# Fitting a nanobody to a mixed surface on glutaredoxin

The site on the target, glutaredoxin, posed a mixed chemical problem. An acidic helix, a hydrophobic patch and exposed strand backbone lay close together, so one nanobody had to supply polar partners and nonpolar packing side by side. The structures here were models, and every effect on binding was computed rather than measured.

Target sequence: MIREDLRGLKPLMAEPLSVVMWTAPGCAHCRRTESMLARHEVPVSTQPLDDDILEFADSMGFREAPVVLGVRPDGTSTWWAGLDFGKIAEFVGLARKAADHV

Starting nanobody: QVQLVESGGGLVQPRGSLRLSCAASGFISDIVFMSWYRQAPGKEREMVSTIWLKSGSANYSDSVKGRFTISRDNAKNTVYLHMNSLKPEDTAVYYCNAIALYDVPWGQGTQVTVSS

Predicted starting complex, target first:
């Protein structure tokens, strides 16, 4: 049974290594970003876009959804907006490195 | 870089109250919002509350809504978690977290124990 009311939303988790996405309903770039990250076992949490994150996005010059925070293993972070294959590839690579330590 | 120090944890009776503090120092102008998380023994860390430092907008997990209040004192670069109507299931290590432009610092944690 598919749970329609809770699909795609996860509690905020900003631990290294992780990705936090602010998303809107019907956002294809958000679904694509989440799918690519999750397929490669990058921990992803989602939050709804609200007025506060939209004000932050405006201040950064971000014009697209999702607004994304990536937290690297060393605790540094990077922000992006929209579908960014370069950033996705970076975090997929970081997740592969973490798995290889086992 | 931003440093965070939690304080105010302790042992408290059920239905009691406690106030946690998280003091920020360093490059505090980079902070976008601050959060409280908690982790009970054998459980995953969970978000408790979040506050946007510019607007003061706050959000709460369903498990604490109506009982906990997050607030800020921008002059002291400190956020507080006011915990009321405490229950044994609130027993956990409470962590302060900041989301900044270039890093995501965490505090060391402060223990809250609600006796049964």
């Amino acid at each position: 049974m598919i749970r329609e009311d809770l699909r795609g939303l996860k509690p905020l988790m900003a631990e290294p290594l992780s990705v936090v996405m602010w998303t809107a309903p019907g956002c294809a770039h958000c679904r694509r970003t989440e799918s690519m990250l999750a397929r490669h076992e990058v921990p992803v949490s989602t939050q709804p876009l609200d007025d506060d994150i939209l004000e932050f996005a405006d201040s950064m010059g971000f014009r697209e959804a999702p607004v994304v925070l990536g937290v690297r293993p060393d605790g540094t972070s990077t922000w992006w907006a929209g579908l960014d294959f370069g950033k996705i590839a970076e975090f997929v690579g970081l997740a592969r490195k973490a798995a290889d330590h086992v | 870089q931003v440093q965070l120090v939690e304080s105010g944890g302790g042992l408290v009776q059920p239905r009691g109250s406690l106030r946690l503090s998280c003091a920020a120092s360093g490059f505090i102008s980079d902070i976008v919002f601050m959060s409280w998380y908690r982790q009970a023994p054998g459980k995953e860390r969970e978000m408790v509350s979040t506050i946007w430092l510019k607007s003061g907008s706050a959000n709460y997990s369903d498990s604490v809504k109506g009982r906990f209040t997050i607030s800020r004192d921008n002059a002291k670069n400190t956020v507080y978690l006011h915990m009321n109507s405490l229950k044994p299931e609130d027993t956990a290590v409470y962590y302060c977290n900041a989301i900044a432009l270039y890093d995501v610092p965490w505090g060391q944690g402060t223990q809250v124990t609600v006796s049964s």

Numbering runs sequentially along each chain rather than following an antibody scheme. Each trial made substitutions in the template, the best design up to that point.

## CDR3 and the target's strands

Trial 1 made Y102N in CDR3, where Tyr102 had a backbone-to-backbone hydrogen bond with the target's Ser77. Computed binding went up, and the variant became the template. Asn102 kept that bond and added another to Ser77, while the pose shifted and the nanobody lost contacts with the target's Leu12 backbone and Ala14. A smaller polar residue may have let the loop settle better against the strand.

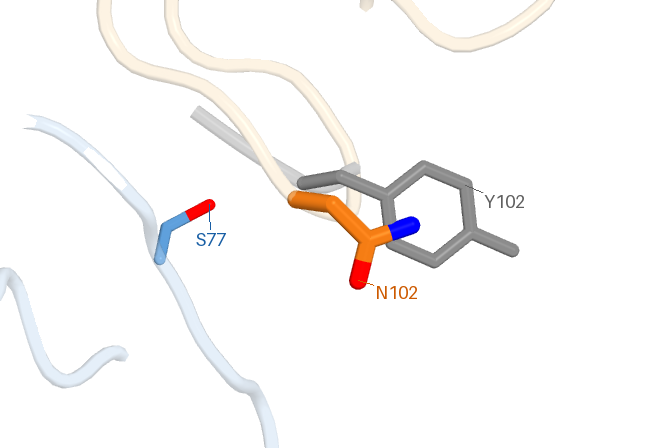
Y102N beside the target's Ser77, with the old side chain gray, the new one orange and target residues blue. These views use one predicted model apiece and draw its polar contacts as dashes; the text counts only contacts that most of the models share.

Trial 2 combined I99V/N102H. Ile99 had been packing against the target's Leu9 and Leu69, and Asn102 bonding to Ser77. The pair scored above the template and was carried forward. In a shifted pose, Val99 lay against Leu69 and Trp79, and His102 retained only the backbone-to-backbone bond. The shorter valine may have suited that hydrophobic patch, but neither substitution was tested alone.

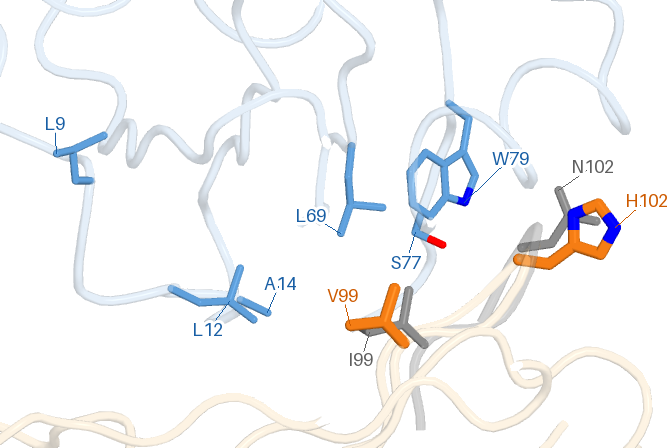
I99V/N102H with the target's Leu9, Leu69, Ser77 and Trp79.

Trial 3 tried A100Y/V104L. Ala100 had a backbone hydrogen bond with the target's Trp79, while Val104 touched Ala14 and Val71 and paired with the backbone of Gly75. The variant came out far behind in the prediction, with no reliable placement on the target. Added bulk might have disturbed the strand pairing, though either substitution could have been responsible.

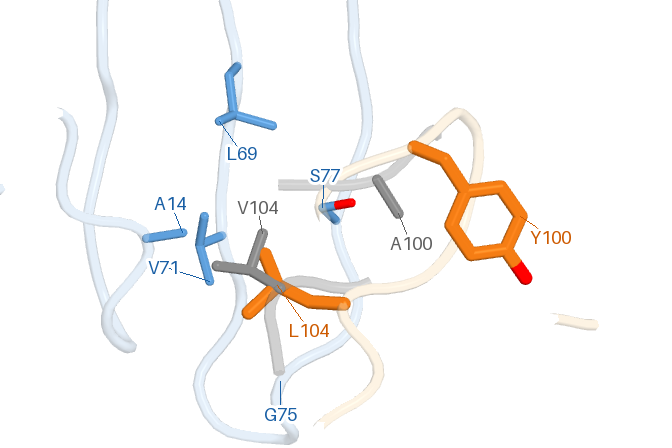
A100Y/V104L with the target's Ala14, Val71, Gly75 and Ser77.

## CDR2 and the acidic helix

In trial 4, S35E/S55V replaced CDR1's Ser35, which grazed the target's Leu12, and CDR2's Ser55, which hydrogen-bonded to Asp52. Computed binding fell steeply, and the model found no dependable pose. Valine lacks the hydroxyl that suited Asp52, and glutamate would have brought a charge near a leucine, so both were plausible causes.

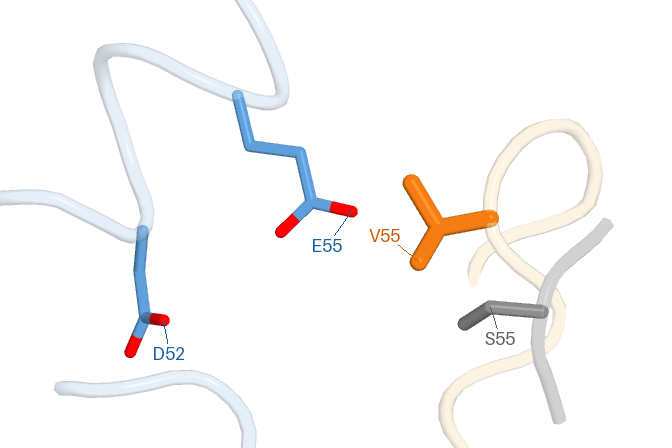
The S55V substitution near the target's Asp52 and Glu55.

Trial 5 changed that same Asp52 partner alone, with S55Y. This was a far poorer predicted binder, again without a trustworthy pose. Tyrosine carries its hydroxyl much farther from the backbone, which suggested that the position needed serine's short reach.

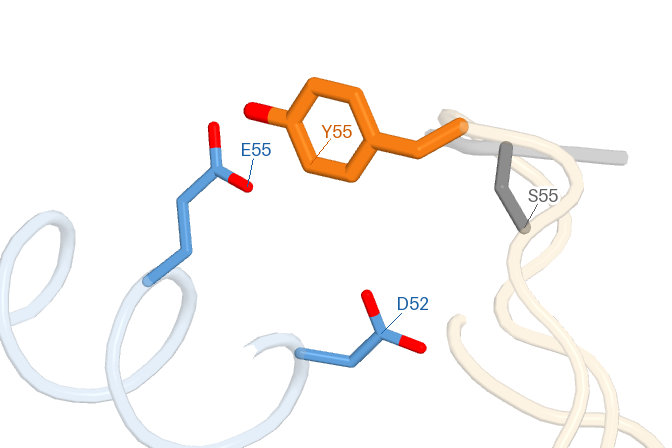
S55Y near the target's Asp52 and Glu55.

Trial 6 paired W52L/A100V. The nanobody's Trp52 rested on the target's Asp52 and Ile53, and Ala100 had its backbone bond with Trp79. The variant scored far below the template and could not be placed with confidence. Losing the broad ring may have mattered, as may putting a branched residue in CDR3; the trial could not separate them.

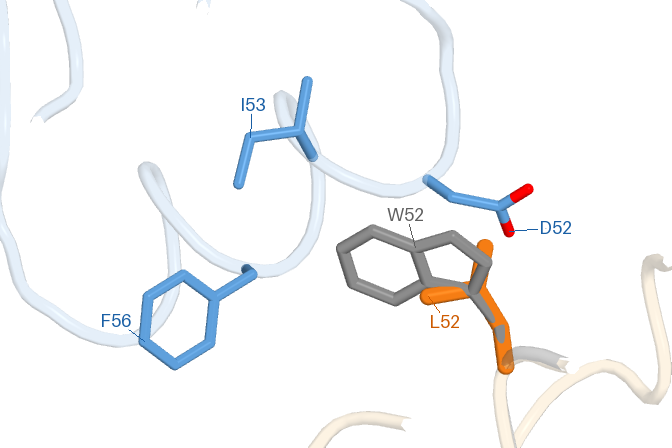
W52L, with the variant laid onto the earlier pose, beside the target's Asp52, Ile53 and Phe56.

Trial 7 made L53S, at a CDR2 leucine with no consistent target contact. Computed binding was essentially unchanged, and the template stayed. Serine made no lasting contact either, which probably explained the tolerance.

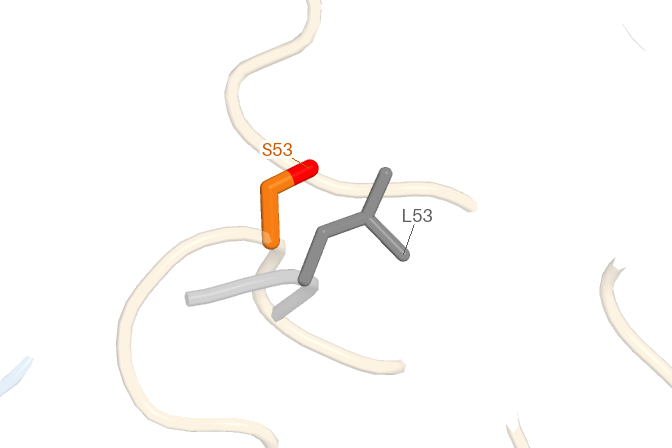
L53S, with no target residue near enough to be drawn.

In trial 8, S57A removed the hydroxyl from the other CDR2 serine bonded to the target's Asp52. The variant came out behind in the prediction. Ala57 only brushed Asp52, and the salt bridge from the nanobody's Lys54 to the target's Glu55 also disappeared. The hydroxyl probably helped hold the whole loop against the helix.

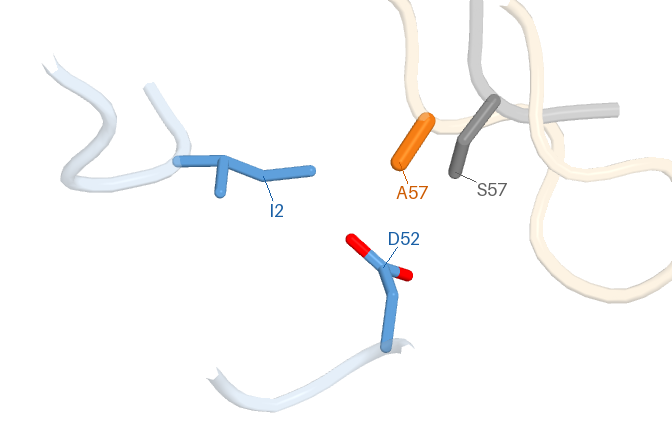
S57A with the target's Ile2 and Asp52.

Trial 9 joined S55K/V104S, changing the serine bonded to the target's Asp52 and the valine that met Ala14, Val71 and Gly75. Computed binding went down sharply. The pose moved, and Lys55 formed a salt bridge with Glu55 in place of the Asp52 bond. Ser104 kept Val71 and Gly75 but not Ala14, and the framework's Trp106 gained contact with the target's Met13. The new ion pair apparently could not offset the losses, though the cost could not be assigned to one substitution.

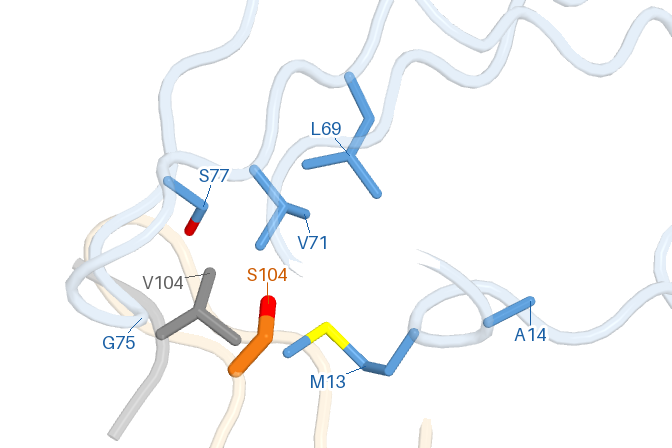
The V104S substitution with the target's Met13, Ala14, Val71 and Gly75.

## The CDR3 stem, the hydrophobic patch and Asp52

Trial 10 introduced A100R, at the alanine with a backbone bond to the target's Trp79. It was a better predicted binder and became the template. Arg100 itself made only glancing contact with Ser77 and Trp79, but Leu101 now had a backbone bond with Trp79. In the framework, Tyr37 gained a hydrogen bond to the backbone of the target's Ala14, and Met47 packed against Leu12. The benefit therefore seemed indirect, and it showed that size alone could not explain the earlier results involving position 100.

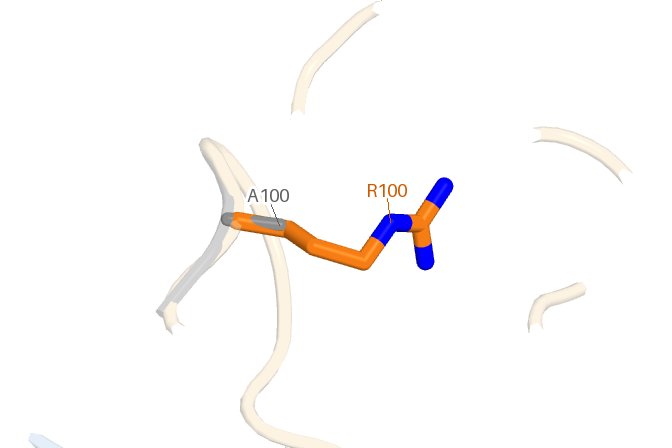
A100R, with no target residue close enough to appear.

Trial 11 applied S57K to the serine that hydrogen-bonded to the target's Asp52. The variant scored below the template. Lys57 lay against Asp52 without forming a salt bridge, and the pose shifted. The nanobody's Phe33, Tyr37 and Arg45 lost their respective contacts with Leu12, Ala14 and Glu15 in the target's loop. Opposite charge was apparently no replacement for a short, well-placed hydrogen bond.

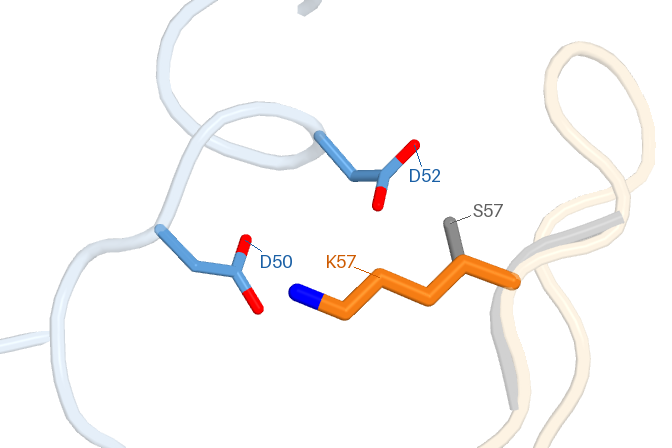
S57K near the target's Asp50 and Asp52, with the old binder laid onto the new pose.

Trial 12 made N97W at the base of CDR3, where Asn97 only skimmed the target's Ala14. Computed binding dropped a long way. Trp97 found no stable partner, the pose changed, and the same contacts with Leu12, Ala14 and Glu15 were lost. The large ring probably unsettled the nanobody's seating without adding useful packing.

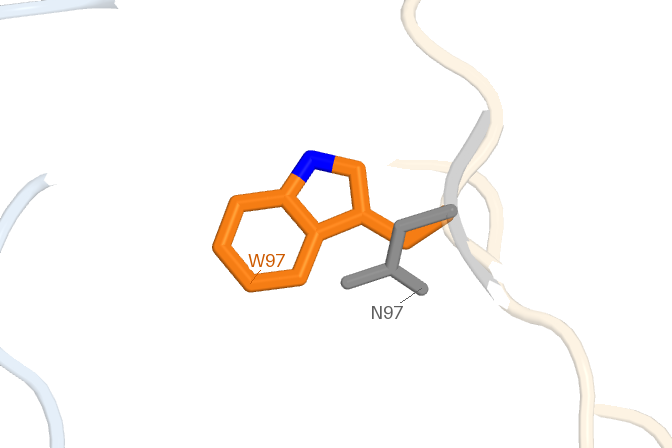
N97W, with the old binder laid onto the new pose and no target residue in drawing range.

Trial 13 tested L101R. Leu101 packed against the target's Phe56 and Met60 and had the backbone bond with Trp79. The variant came out far behind in the prediction. Arg101 preserved all of these, but the pose shifted and the Leu12, Ala14 and Glu15 contacts again gave way. A long, charged side chain likely fitted this nonpolar patch poorly.

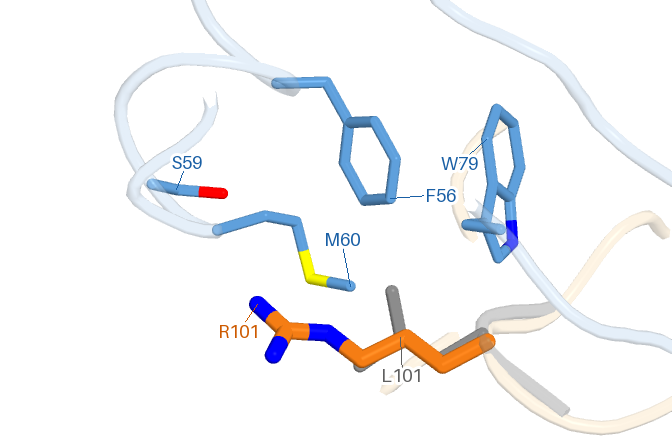
L101R with the target's Phe56, Met60 and Trp79, the old binder laid onto the new pose.

Trial 14 returned to Ser57 and its bond with the target's Asp52, using S57E. The result was a poorer predicted binder. Glu57 put a negative charge close to Asp52, probably adding repulsion to the loss shared by all the replacements here, that of the serine's hydrogen bond.

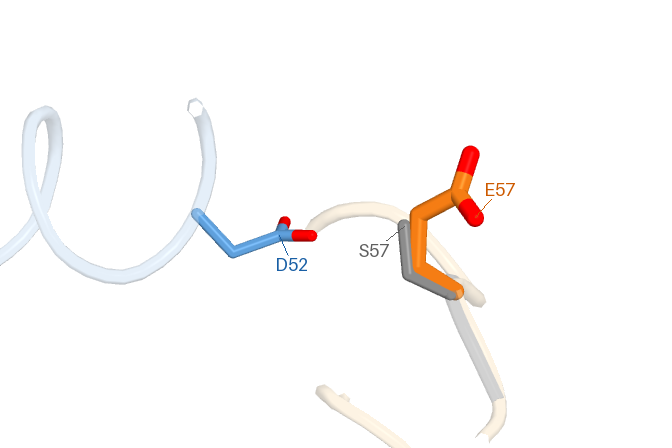
S57E beside the target's Asp52, with the old binder laid onto the new pose.

In trial 15, L101M replaced the leucine lying on the target's Phe56 and Met60. Computed binding went down. Met101 kept the local contacts, but the pose moved. Val104 picked up the target's Met13, while Tyr37 lost Ala14 and both Arg45 and Trp106 lost Glu15. Hydrophobicity alone seemed insufficient, and a flexible, unbranched chain may have positioned the loop less well.

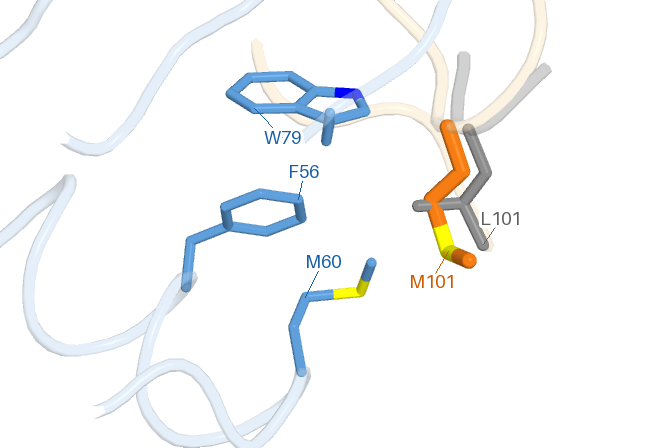
L101M with the target's Phe56, Met60 and Trp79.

Trial 16 put L101Y at the same contact with Phe56 and Met60. It scored about level with the template, which was retained. Tyr101 kept Phe56 and the Trp79 backbone bond but no longer packed on Met60. Its rigid ring may have compensated by sitting well against the phenylalanine.

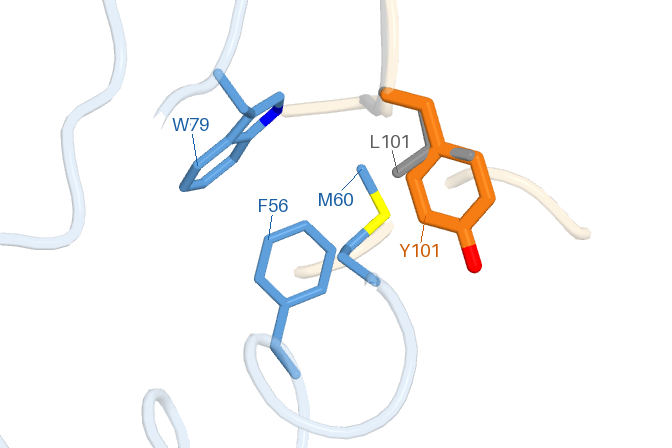
L101Y with the target's Phe56, Met60 and Trp79.

## Aromatic side chains in the loops

Trial 17 combined F33W/H102R. Phe33 in CDR1 packed against the target's Leu12 and Trp22, and His102 hydrogen-bonded to Ser77. The pair came out behind in the prediction. Trp33 additionally reached Leu69 and Trp79, but Val99 lost those same partners and Met47 lost Leu12. Arg102 kept only the backbone-to-backbone bond, while Arg100 gained a backbone bond with Ser77. The larger ring may merely have displaced existing packing, although its effect was not isolated.

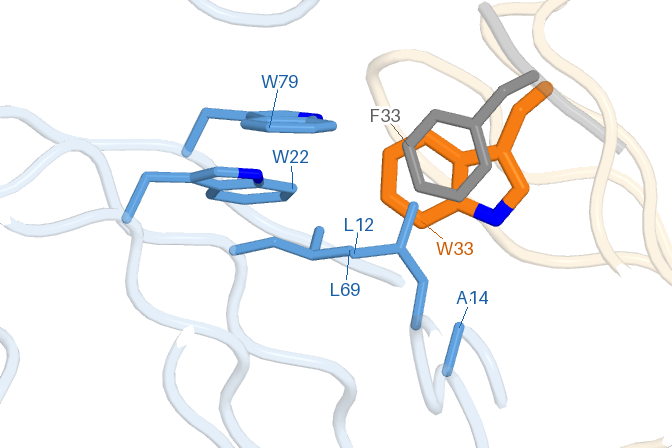
The F33W substitution with the target's Leu12, Trp22, Leu69 and Trp79.

Trial 18 made W52F, at the tryptophan resting on the target's Asp52 and Ile53. It scored below the template. Phe52 touched the same residues, so the contacts did not explain the drop; its smaller ring may have covered less of the helix.

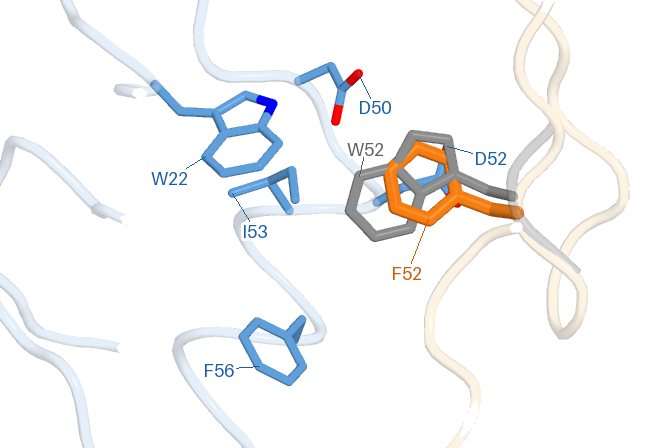
W52F with the target's Trp22, Asp52, Ile53 and Phe56.

## What the site favored

The best design was the template from trial 10, which differed from the start by I99V/A100R/Y102H. It was a far better predicted binder than the starting nanobody, with a confidently modeled interface.

Final nanobody: QVQLVESGGGLVQPRGSLRLSCAASGFISDIVFMSWYRQAPGKEREMVSTIWLKSGSANYSDSVKGRFTISRDNAKNTVYLHMNSLKPEDTAVYYCNAVRLHDVPWGQGTQVTVSS

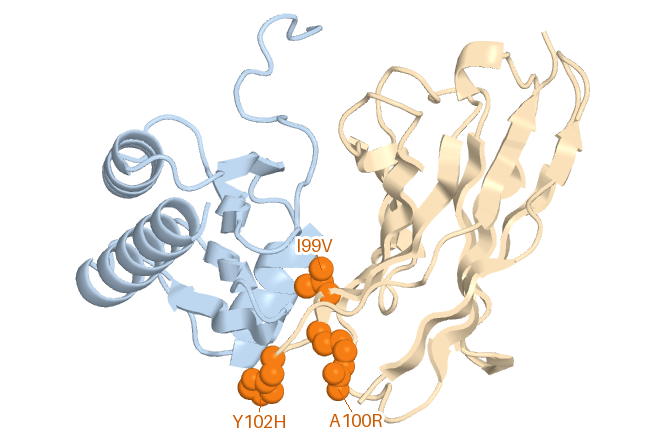
The final complex, with the target pale blue, the binder pale orange and side chains that differ from the start as orange spheres.

At the acidic helix, the predictions favored short hydroxyl side chains at nanobody positions 55 and 57 for the target's Asp52, with tryptophan at 52 over phenylalanine. Lys54 supplied the salt bridge to Glu55, and position 53 tolerated serine. On the hydrophobic surface, they favored leucine, or about equally tyrosine, at 101 against the target's Phe56, which Val32 also touched. Phe33 covered Leu12 and Trp22, and Val99 covered Leu69 and Trp79.

Along the strands, the best model used the backbone of nanobody residues 101 to 104 to engage the target's Trp79, Ser77 and Gly75. Asparagine and histidine at 102 each appeared in improved designs, and arginine was favored over alanine at 100. The framework's Tyr37, Arg45, Met47 and Trp106 held the target's loop from Leu12 to Glu15, and several poorer variants loosened that hold.

The predictions argued against replacing either Asp52-bonded serine, even with a complementary charge, against a bulky ring at 97, and against arginine or methionine at 101. They favored changes that kept both the helix and the loop engaged over those that added a local contact at the expense of others.